# Mutating a nanobody against a DUF7674 family protein

Target, a DUF7674 family protein from Micromonosporaceae: MTTETEFVQAFVDRFPVLRPDYDDHVEDMGELLPHVIFGVGEGFTDRIVDAYLGDDDPLDWRSVLMFFEEHFDRGDRGIDEVLVTSFLDRLPWSNQPGYDLVDQLPEQLRTRFDLLRPTAGATRDS

Starting nanobody, numbered sequentially rather than by an antibody scheme: QVQLQESGGGLVQAGGSLRLSCAASGSIFGANLLGWYRQAPGKQRELVAVILDGKPYYADSVKGRFTISRDNAKNTVYLQMDSLRPEDTAVYYCNAIFWGIITLDYWGQGTQVTVSS

A model of the two together, with the target as the first chain:
Amino acid sequence: MTTETEFVQAFVDRFPVLRPDYDDHVEDMGELLPHVIFGVGEGFTDRIVDAYLGDDDPLDWRSVLMFFEEHFDRGDRGIDEVLVTSFLDRLPWSNQPGYDLVDQLPEQLRTRFDLLRPTAGATRDS
Amino acid sequence: QVQLQESGGGLVQAGGSLRLSCAASGSIFGANLLGWYRQAPGKQRELVAVILDGKPYYADSVKGRFTISRDNAKNTVYLQMDSLRPEDTAVYYCNAIFWGIITLDYWGQGTQVTVSS
Repeated sequence: MTTETEFVQAFVDRFPVLRPDYDDHVEDMGELLPHVIFGVGEGFTDRIVDAYLGDDDPLDWRSVLMFFEEHFDRGDRGIDEVLVTSFLDRLPWSNQPGYDLVDQLPEQLRTRFDLLRPTAGATRDS
Repeated sequence: QVQLQESGGGLVQAGGSLRLSCAASGSIFGANLLGWYRQAPGKQRELVAVILDGKPYYADSVKGRFTISRDNAKNTVYLQMDSLRPEDTAVYYCNAIFWGIITLDYWGQGTQVTVSS
């Protein structure tokens, strides 16, 4: 079991509203794939953005961001790669709903996000 | 500069077959994840099939009907789609992702697949 796998399990344990999605992923894929469960479309990243946009979502997105910040940049390459590639780089672009979530990123996550998207106003096509 | 180029889409009757191809530049073909996603109008893009660490993974909706494969000599990823259904109608995108300190995420332009009843 990799440390990024353990991170995802800890994340779902901390935020049990995600357990059904975790279980569906493992059933569908046959194992936990950290980059895929966060990934494009119907993954954890989009779920977090939806929680930010929704008023009644049981997922506490502020606590999620703090949980990610607590694990980020702690010397674990696997955890950092999931958070950079599959969370930060998957956040909305400036022309998409939910982009304002970027303004809520804690310090270390925001610093890394700014390296991924250094051009203000950049869209997915740029 | 097109980094990934899809081909093989089109109109097909339900029950039919199509084979999609995605030609990648040599450096992009070495990505950590290579695969296919699709997007129907008004819906989010969804995973269809990916190759990760040499192993194929499939969404439940296509398992048993679609097959992903790669030809390393041609730097090409294929999606063989059999027993097509109208709900498979979508734009199909090739995707290549490198993960690391700096993420590189490449998408093709998409190819339309339309399955008529």

All structures and binding outcomes here were computed, with no measurements behind them.

## Round 1: Tyr57Trp, Tyr58Phe, Trp99His

Together, Tyr57Trp, Tyr58Phe and Trp99His were predicted to be very harmful. In CDR2, Tyr57 had rested against target Met29, Glu31 and Leu33 and hydrogen-bonded to the glutamate, while Tyr58 only grazed the surface. In CDR3, Trp99 had leaned on target His35 and Thr85. The variant could not be placed reliably, so its contacts were unknown, and the starting sequence remained the working design.

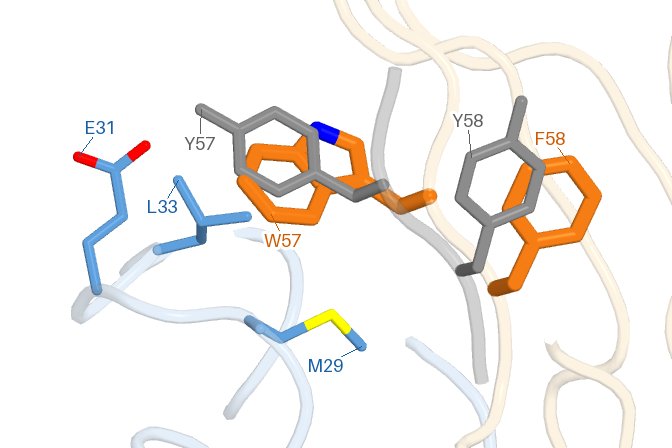
Tyr57Trp and Tyr58Phe near target Met29, Glu31 and Leu33, with old side chains gray, new ones orange and target residues blue. Here and below, any dashes link polar atoms that lie close in one sampled model; the text goes by what most predictions agree on, which may be fewer bonds.

## Round 2: Trp99Phe, Ile101Leu, Thr103Ser

The CDR3 mutations Trp99Phe, Ile101Leu and Thr103Ser were expected to give a stronger binder, and all were carried forward. Phe99 stayed against target His35. Ile101 had lacked a steady partner, but Leu101 reached target Asp80 and Glu81 and made a backbone hydrogen bond to Arg112. Ser103 hydrogen-bonded to target Asp89 instead of Thr85, which now bonded to the backbone of binder Gly100. The loop seemed better seated, though no single mutation could be credited.

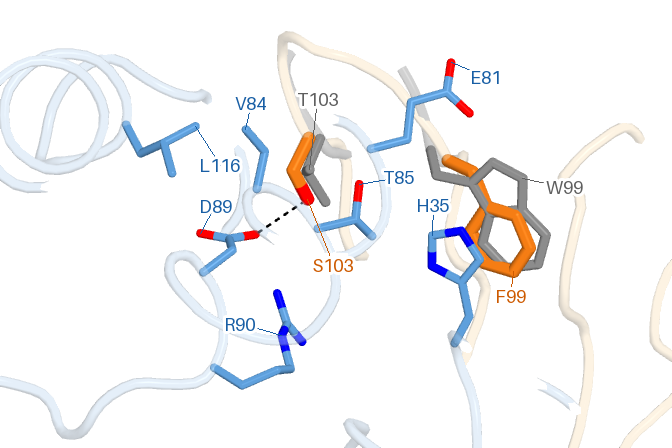
Thr103Ser and Trp99Phe with target His35, Glu81, Thr85 and Asp89.

## Round 3: Leu52Met, Tyr58Leu, Phe99Gln

With Leu52Met, Tyr58Leu and Phe99Gln, the nanobody was expected to be a much weaker binder. Leu52 in CDR2 had made a hydrophobic contact with target Leu33, and Phe99 had lain against target His35. A flexible, polar glutamine may have been a poor substitute for that ring, but no trustworthy complex emerged to show it.

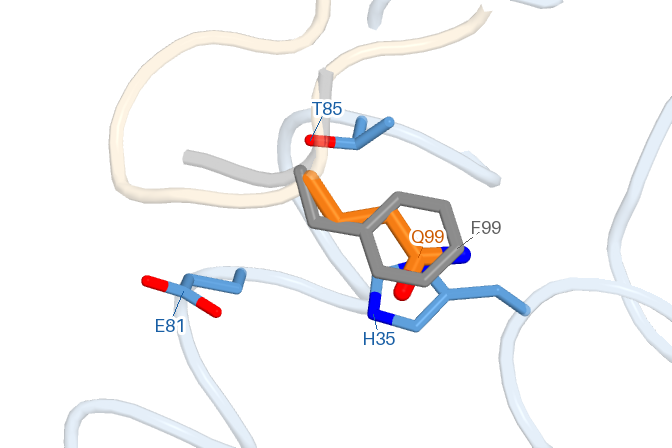
Phe99Gln overlaid on the earlier design's pose, beside target His35, Glu81 and Thr85.

## Round 4: Tyr57His, Phe99Leu, Asp105Met

Combining Tyr57His, Phe99Leu and Asp105Met was predicted to be severely harmful. It replaced the tyrosine bonded to target Glu31, the ring against target His35 and the charge that formed a salt bridge with target Arg90. Any of these could have mattered, and the variant's position on the target was left uncertain.

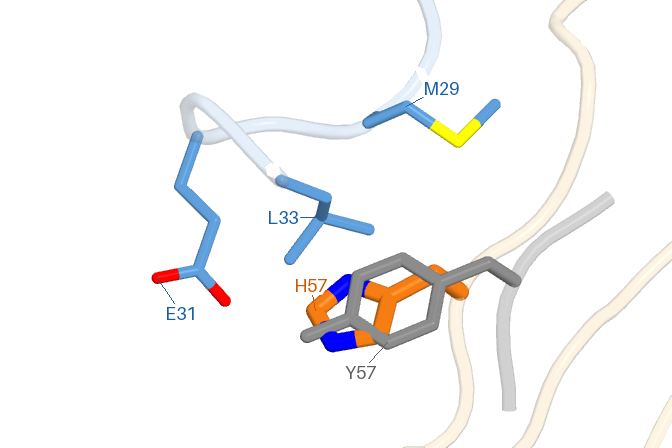
Tyr57His alongside target Met29, Glu31 and Leu33.

## Round 5: Leu52Ile

Leu52Ile was predicted to be harmless but no help, so leucine stayed. Where leucine had sat against target Leu33, isoleucine only brushed Leu33 and Val36. The two side chains share their size and hydrophobic character, which probably made the different branching tolerable.

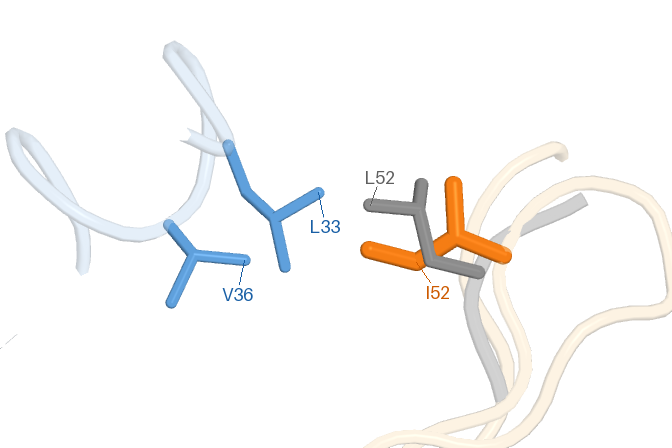
Leu52Ile next to target Leu33 and Val36.

## Round 6: Ile97Val, Phe98Tyr

Ile97Val with Phe98Tyr was predicted to be helpful, and both entered the working design. These CDR3 positions only skimmed target Thr85 before and after, with Val97 also just reaching target Arg90. Binder Asp105 stopped packing against that arginine. The contacts did not explain the gain.

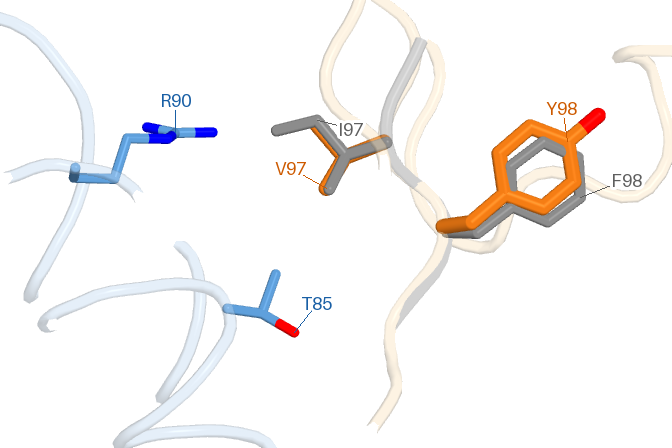
Ile97Val and Phe98Tyr near target Thr85 and Arg90.

## Round 7: Lys55Thr, Phe99Leu, Leu101Arg

Lys55Thr, Phe99Leu and Leu101Arg were expected to make a far weaker binder. Threonine could not reproduce the salt bridge from Lys55 in CDR2 to target Glu31, and position 99 again lost its ring. Leu101 had been near target Asp80 and Glu81 but also Arg112, a mixed setting for a positive charge. Without a dependable model of the complex, these remained possible causes only.

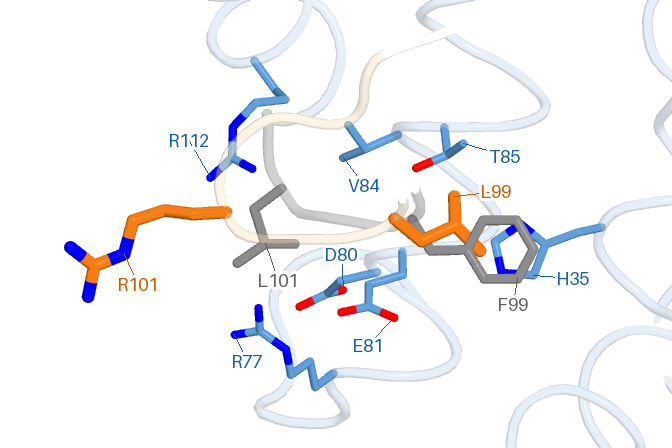
Leu101Arg and Phe99Leu laid onto the earlier design's pose, with target His35, Asp80, Glu81 and Arg112.

## Round 8: Leu52Ile

Tried on the updated working design, Leu52Ile was again predicted to be neutral and was not kept. This time isoleucine packed against target Leu33 as leucine did, suggesting that either isomer suited this hydrophobic spot.

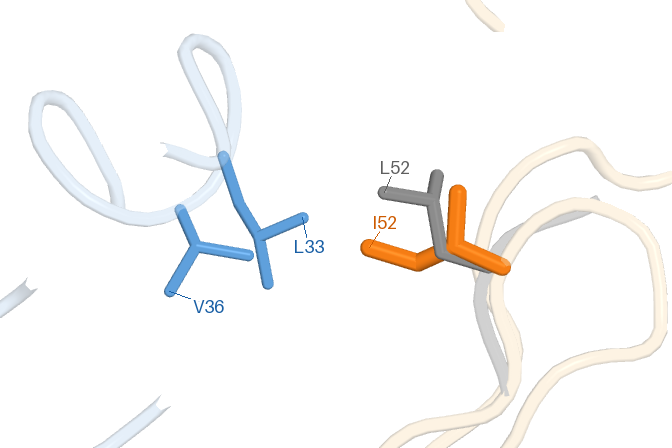
Leu52Ile with target Leu33 and Val36.

## Round 9: Leu101Tyr

Leu101Tyr was expected to yield a stronger binder and was adopted. Tyrosine gave up leucine's contacts with target Asp80 and Glu81, kept the backbone hydrogen bond to target Arg112, and now lay against that arginine too. Aromatic rings pair well with arginine's flat, positive end, a plausible source of the gain.

The neighbors adjusted as well: binder Ile102 met target Leu115 and Leu116, and binder Phe99 reached target Glu81. These gains apparently outweighed the loss of binder Gly100's bond to target Thr85 and binder Tyr57's contact with target Met29.

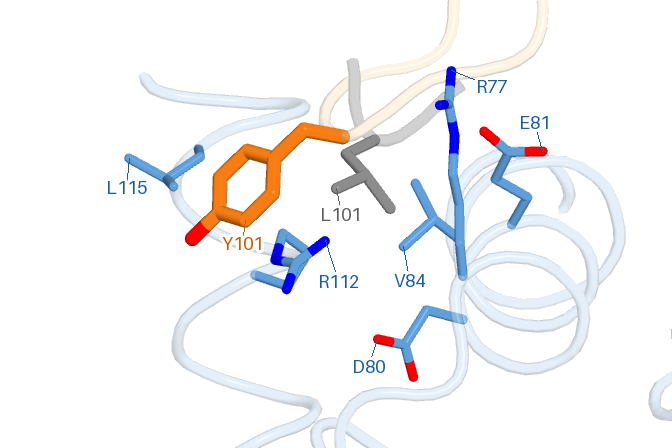
Leu101Tyr among target Asp80, Glu81, Arg112 and Leu115.

## Round 10: Leu52Met

On its own, Leu52Met was predicted to be harmful. Methionine lost the contact with target Leu33 and only grazed His35, and a new contact between binder Leu47 and target Met29 did not compensate. Given the tolerance for isoleucine, the site seemed to prefer a compact, branched side chain to a longer, flexible one.

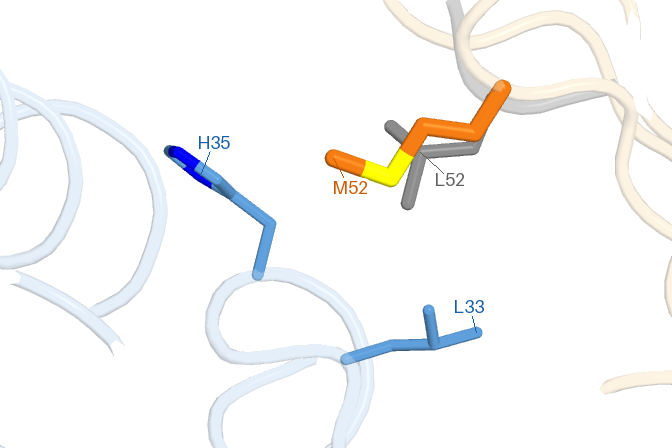
Leu52Met beside target Leu33 and His35.

## Round 11: Phe99Trp, Ile102Asn, Ser103Gly

The variant carrying Phe99Trp, Ile102Asn and Ser103Gly was expected to be a much weaker binder. Trp99 gained a hydrogen bond to target His35 but left Glu81. Polar Asn102 kept only a faint contact with target Leu116 in place of isoleucine's packing against Leu115 and Leu116, and Gly103 had no hydroxyl for target Asp89. The losses at 102 and 103 looked the likelier causes, though neither was tested alone.

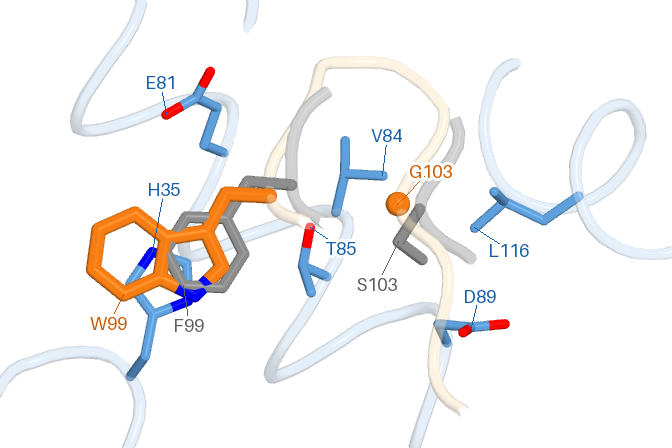
Phe99Trp and Ser103Gly with target His35, Glu81, Thr85 and Asp89.

## Round 12: Tyr101Val, Ser103Gly

Pairing Tyr101Val with Ser103Gly was predicted to be highly harmful. Val101 lost the backbone bond to target Arg112 and scarcely reached that residue, while Gly103 lost the bond to target Asp89. Binder Phe99 also came away from target Glu81 and Thr85, and binder Ile102 from target Leu115, as though the smaller residues had loosened the whole loop.

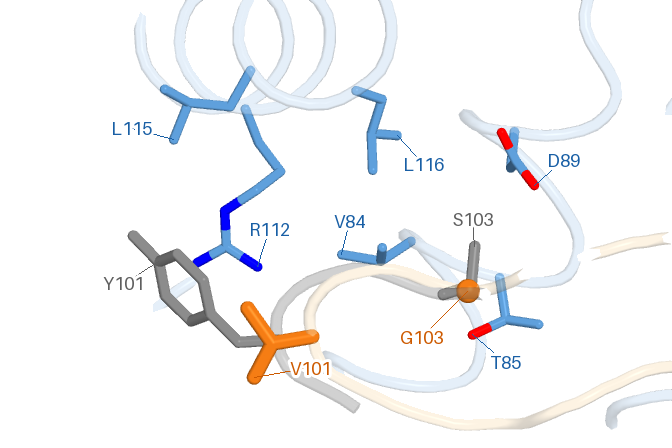
Ser103Gly and Tyr101Val near target Val84, Thr85, Asp89 and Arg112.

## Round 13: Asn95Tyr

Asn95Tyr, at the base of CDR3, was expected to produce a far weaker binder. Asparagine had made no consistent contact, whereas tyrosine met target Val40 and hydrogen-bonded to Arg90. Binder Gly100 also regained its bond to target Thr85. However, binder Tyr101 lost its bond to target Arg112, and Phe99 and Ile102 lost target Glu81 and Leu115, respectively. The bulky ring may have won its own contacts by shifting the loop away from better ones.

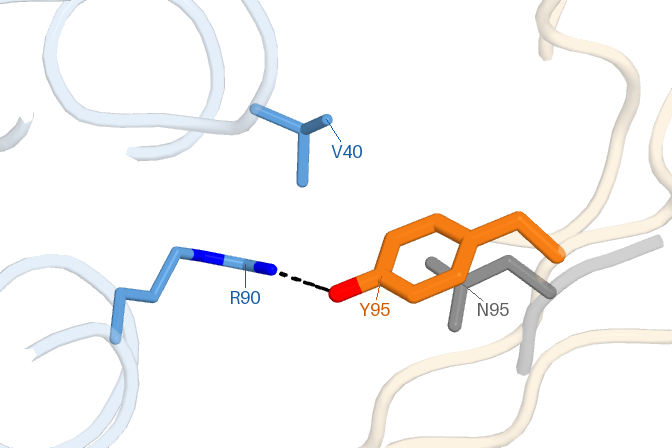
Asn95Tyr next to target Val40 and Arg90.

## Round 14: Leu52Ala, Phe99Ala

Leu52Ala plus Phe99Ala was predicted to be very harmful, and no convincing bound arrangement was found. Alanine's methyl group was presumably too short to reach target Leu33 from position 52, or to cover target His35, Glu81 and Thr85 from position 99.

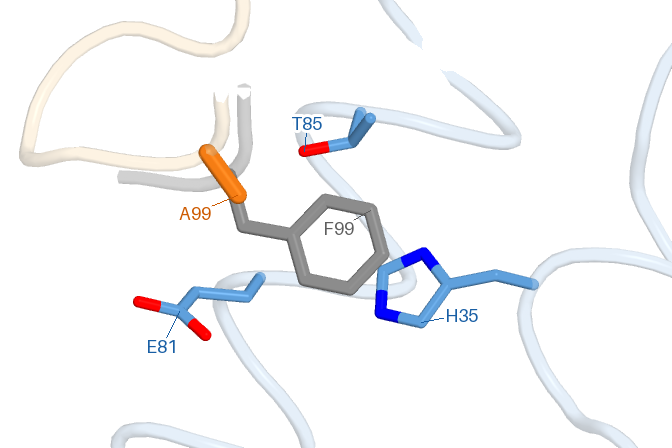
Phe99Ala superimposed on the earlier design's pose, with target His35, Glu81 and Thr85.

## Round 15: Tyr58His, Tyr101Gly, Ser103Tyr

After Tyr58His, Tyr101Gly and Ser103Tyr, a much weaker binder was expected. Glycine removed the ring that had rested on target Arg112, and tyrosine added bulk where serine had fitted against target Thr85 and Asp89. Lost packing and crowding were both plausible, but the variant's placement was too uncertain to tell.

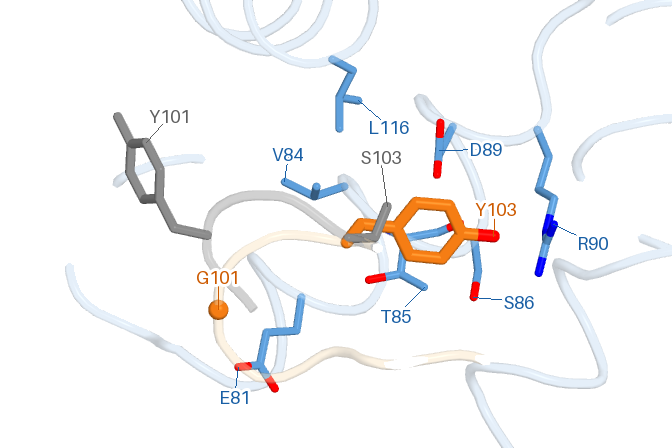
Ser103Tyr and Tyr101Gly overlaid on the earlier design's pose, near target Glu81, Thr85, Asp89 and Leu116.

## Round 16: Tyr58His, Phe99Trp

Tyr58His and Phe99Trp were together predicted to be harmless, without a gain, so the working design was unchanged. His58 stayed at the fringe of target Asp28 and Met29, and Trp99 covered target His35, Glu81 and Thr85 as phenylalanine had. This tolerance pointed to the other mutations as the trouble in rounds 11 and 15.

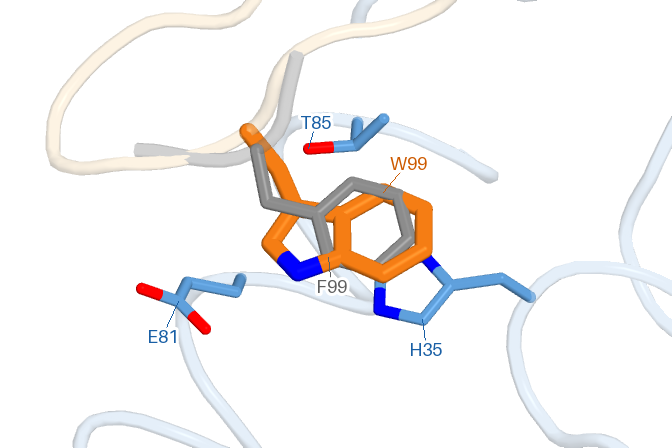
Phe99Trp beside target His35, Glu81 and Thr85.

## Round 17: Tyr57Phe, Phe99Leu

Tyr57Phe with Phe99Leu was predicted to be severely harmful and left no reliable binding geometry. Phe57 lacked the hydroxyl that had probably supplied the bond to target Glu31, and Leu99 offered target His35 no aromatic face. Both swaps preserved hydrophobicity, which apparently was not enough.

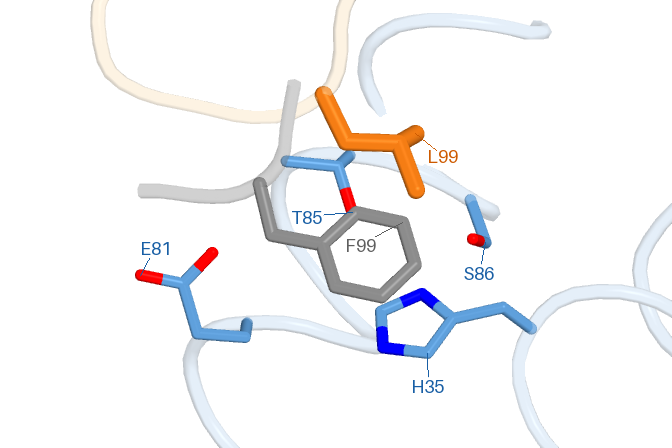
Phe99Leu with target His35, Glu81, Thr85 and Ser86.

## Round 18: Tyr101Arg, Ile102Phe

Tyr101Arg and Ile102Phe were expected to leave a far weaker binder. Arg101 lost the packing and backbone bond with target Arg112 and put a like charge beside it. Phe102 held target Leu115 but not Leu116, and binder Phe99 lost target Glu81. Repulsion was a likely contributor, although it could not be separated from the change at 102.

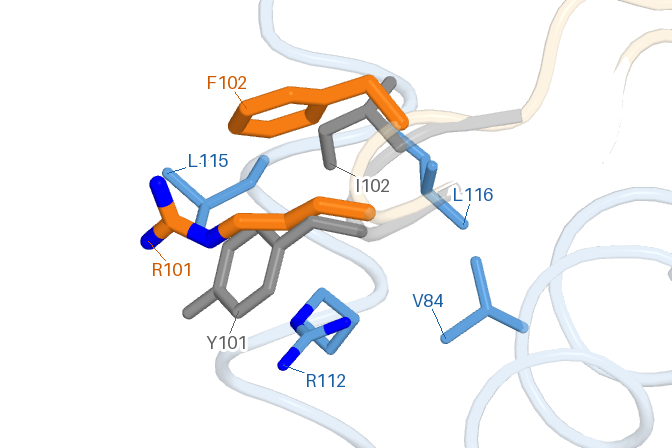
Tyr101Arg and Ile102Phe near target Val84, Arg112, Leu115 and Leu116.

## The final design: Ile97Val, Phe98Tyr, Trp99Phe, Ile101Tyr, Thr103Ser

The best overall was the working design from round 9: QVQLQESGGGLVQAGGSLRLSCAASGSIFGANLLGWYRQAPGKQRELVAVILDGKPYYADSVKGRFTISRDNAKNTVYLQMDSLRPEDTAVYYCNAVYFGYISLDYWGQGTQVTVSS

It differed from the start only in CDR3 and was predicted to be a much stronger binder, with a confidently modelled interface.

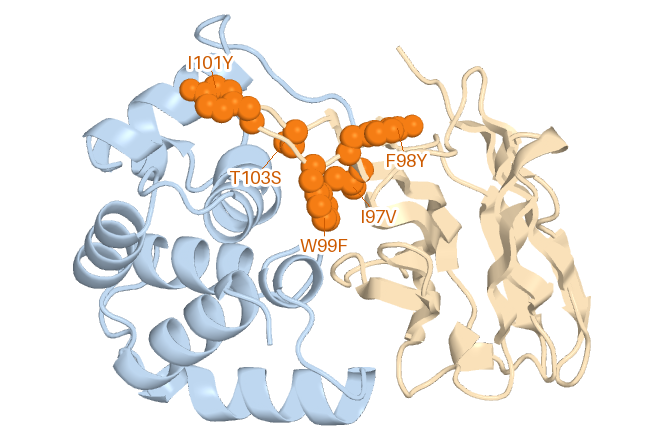
The final complex, with the target pale blue, the binder pale orange and side chains that differ from the start as orange spheres.

## What the predictions favored

In CDR3, the predictions favored phenylalanine or tryptophan at 99 against target His35, Glu81 and Thr85, and tyrosine at 101 against target Arg112. With support only from combined mutations, they also favored isoleucine at 102 on target Leu115 and Leu116, and a small hydroxyl-bearing residue at 103 for target Asp89.

In CDR2, they favored leucine or isoleucine at 52 against target Leu33. Lys55 and Tyr57 both engaged target Glu31 and looked worth keeping, though neither was changed alone, while peripheral position 58 tolerated histidine. The unmutated framework also took part, with Tyr37 and Trp107 on target Val40.

The clearest things to avoid were methionine at 52 and tyrosine at 95, each predicted to be harmful by itself. Every variant with histidine, glutamine, leucine or alanine at 99 also fared far worse, always alongside other mutations. The same held for arginine, valine or glycine at 101, asparagine or phenylalanine at 102, and glycine or tyrosine at 103.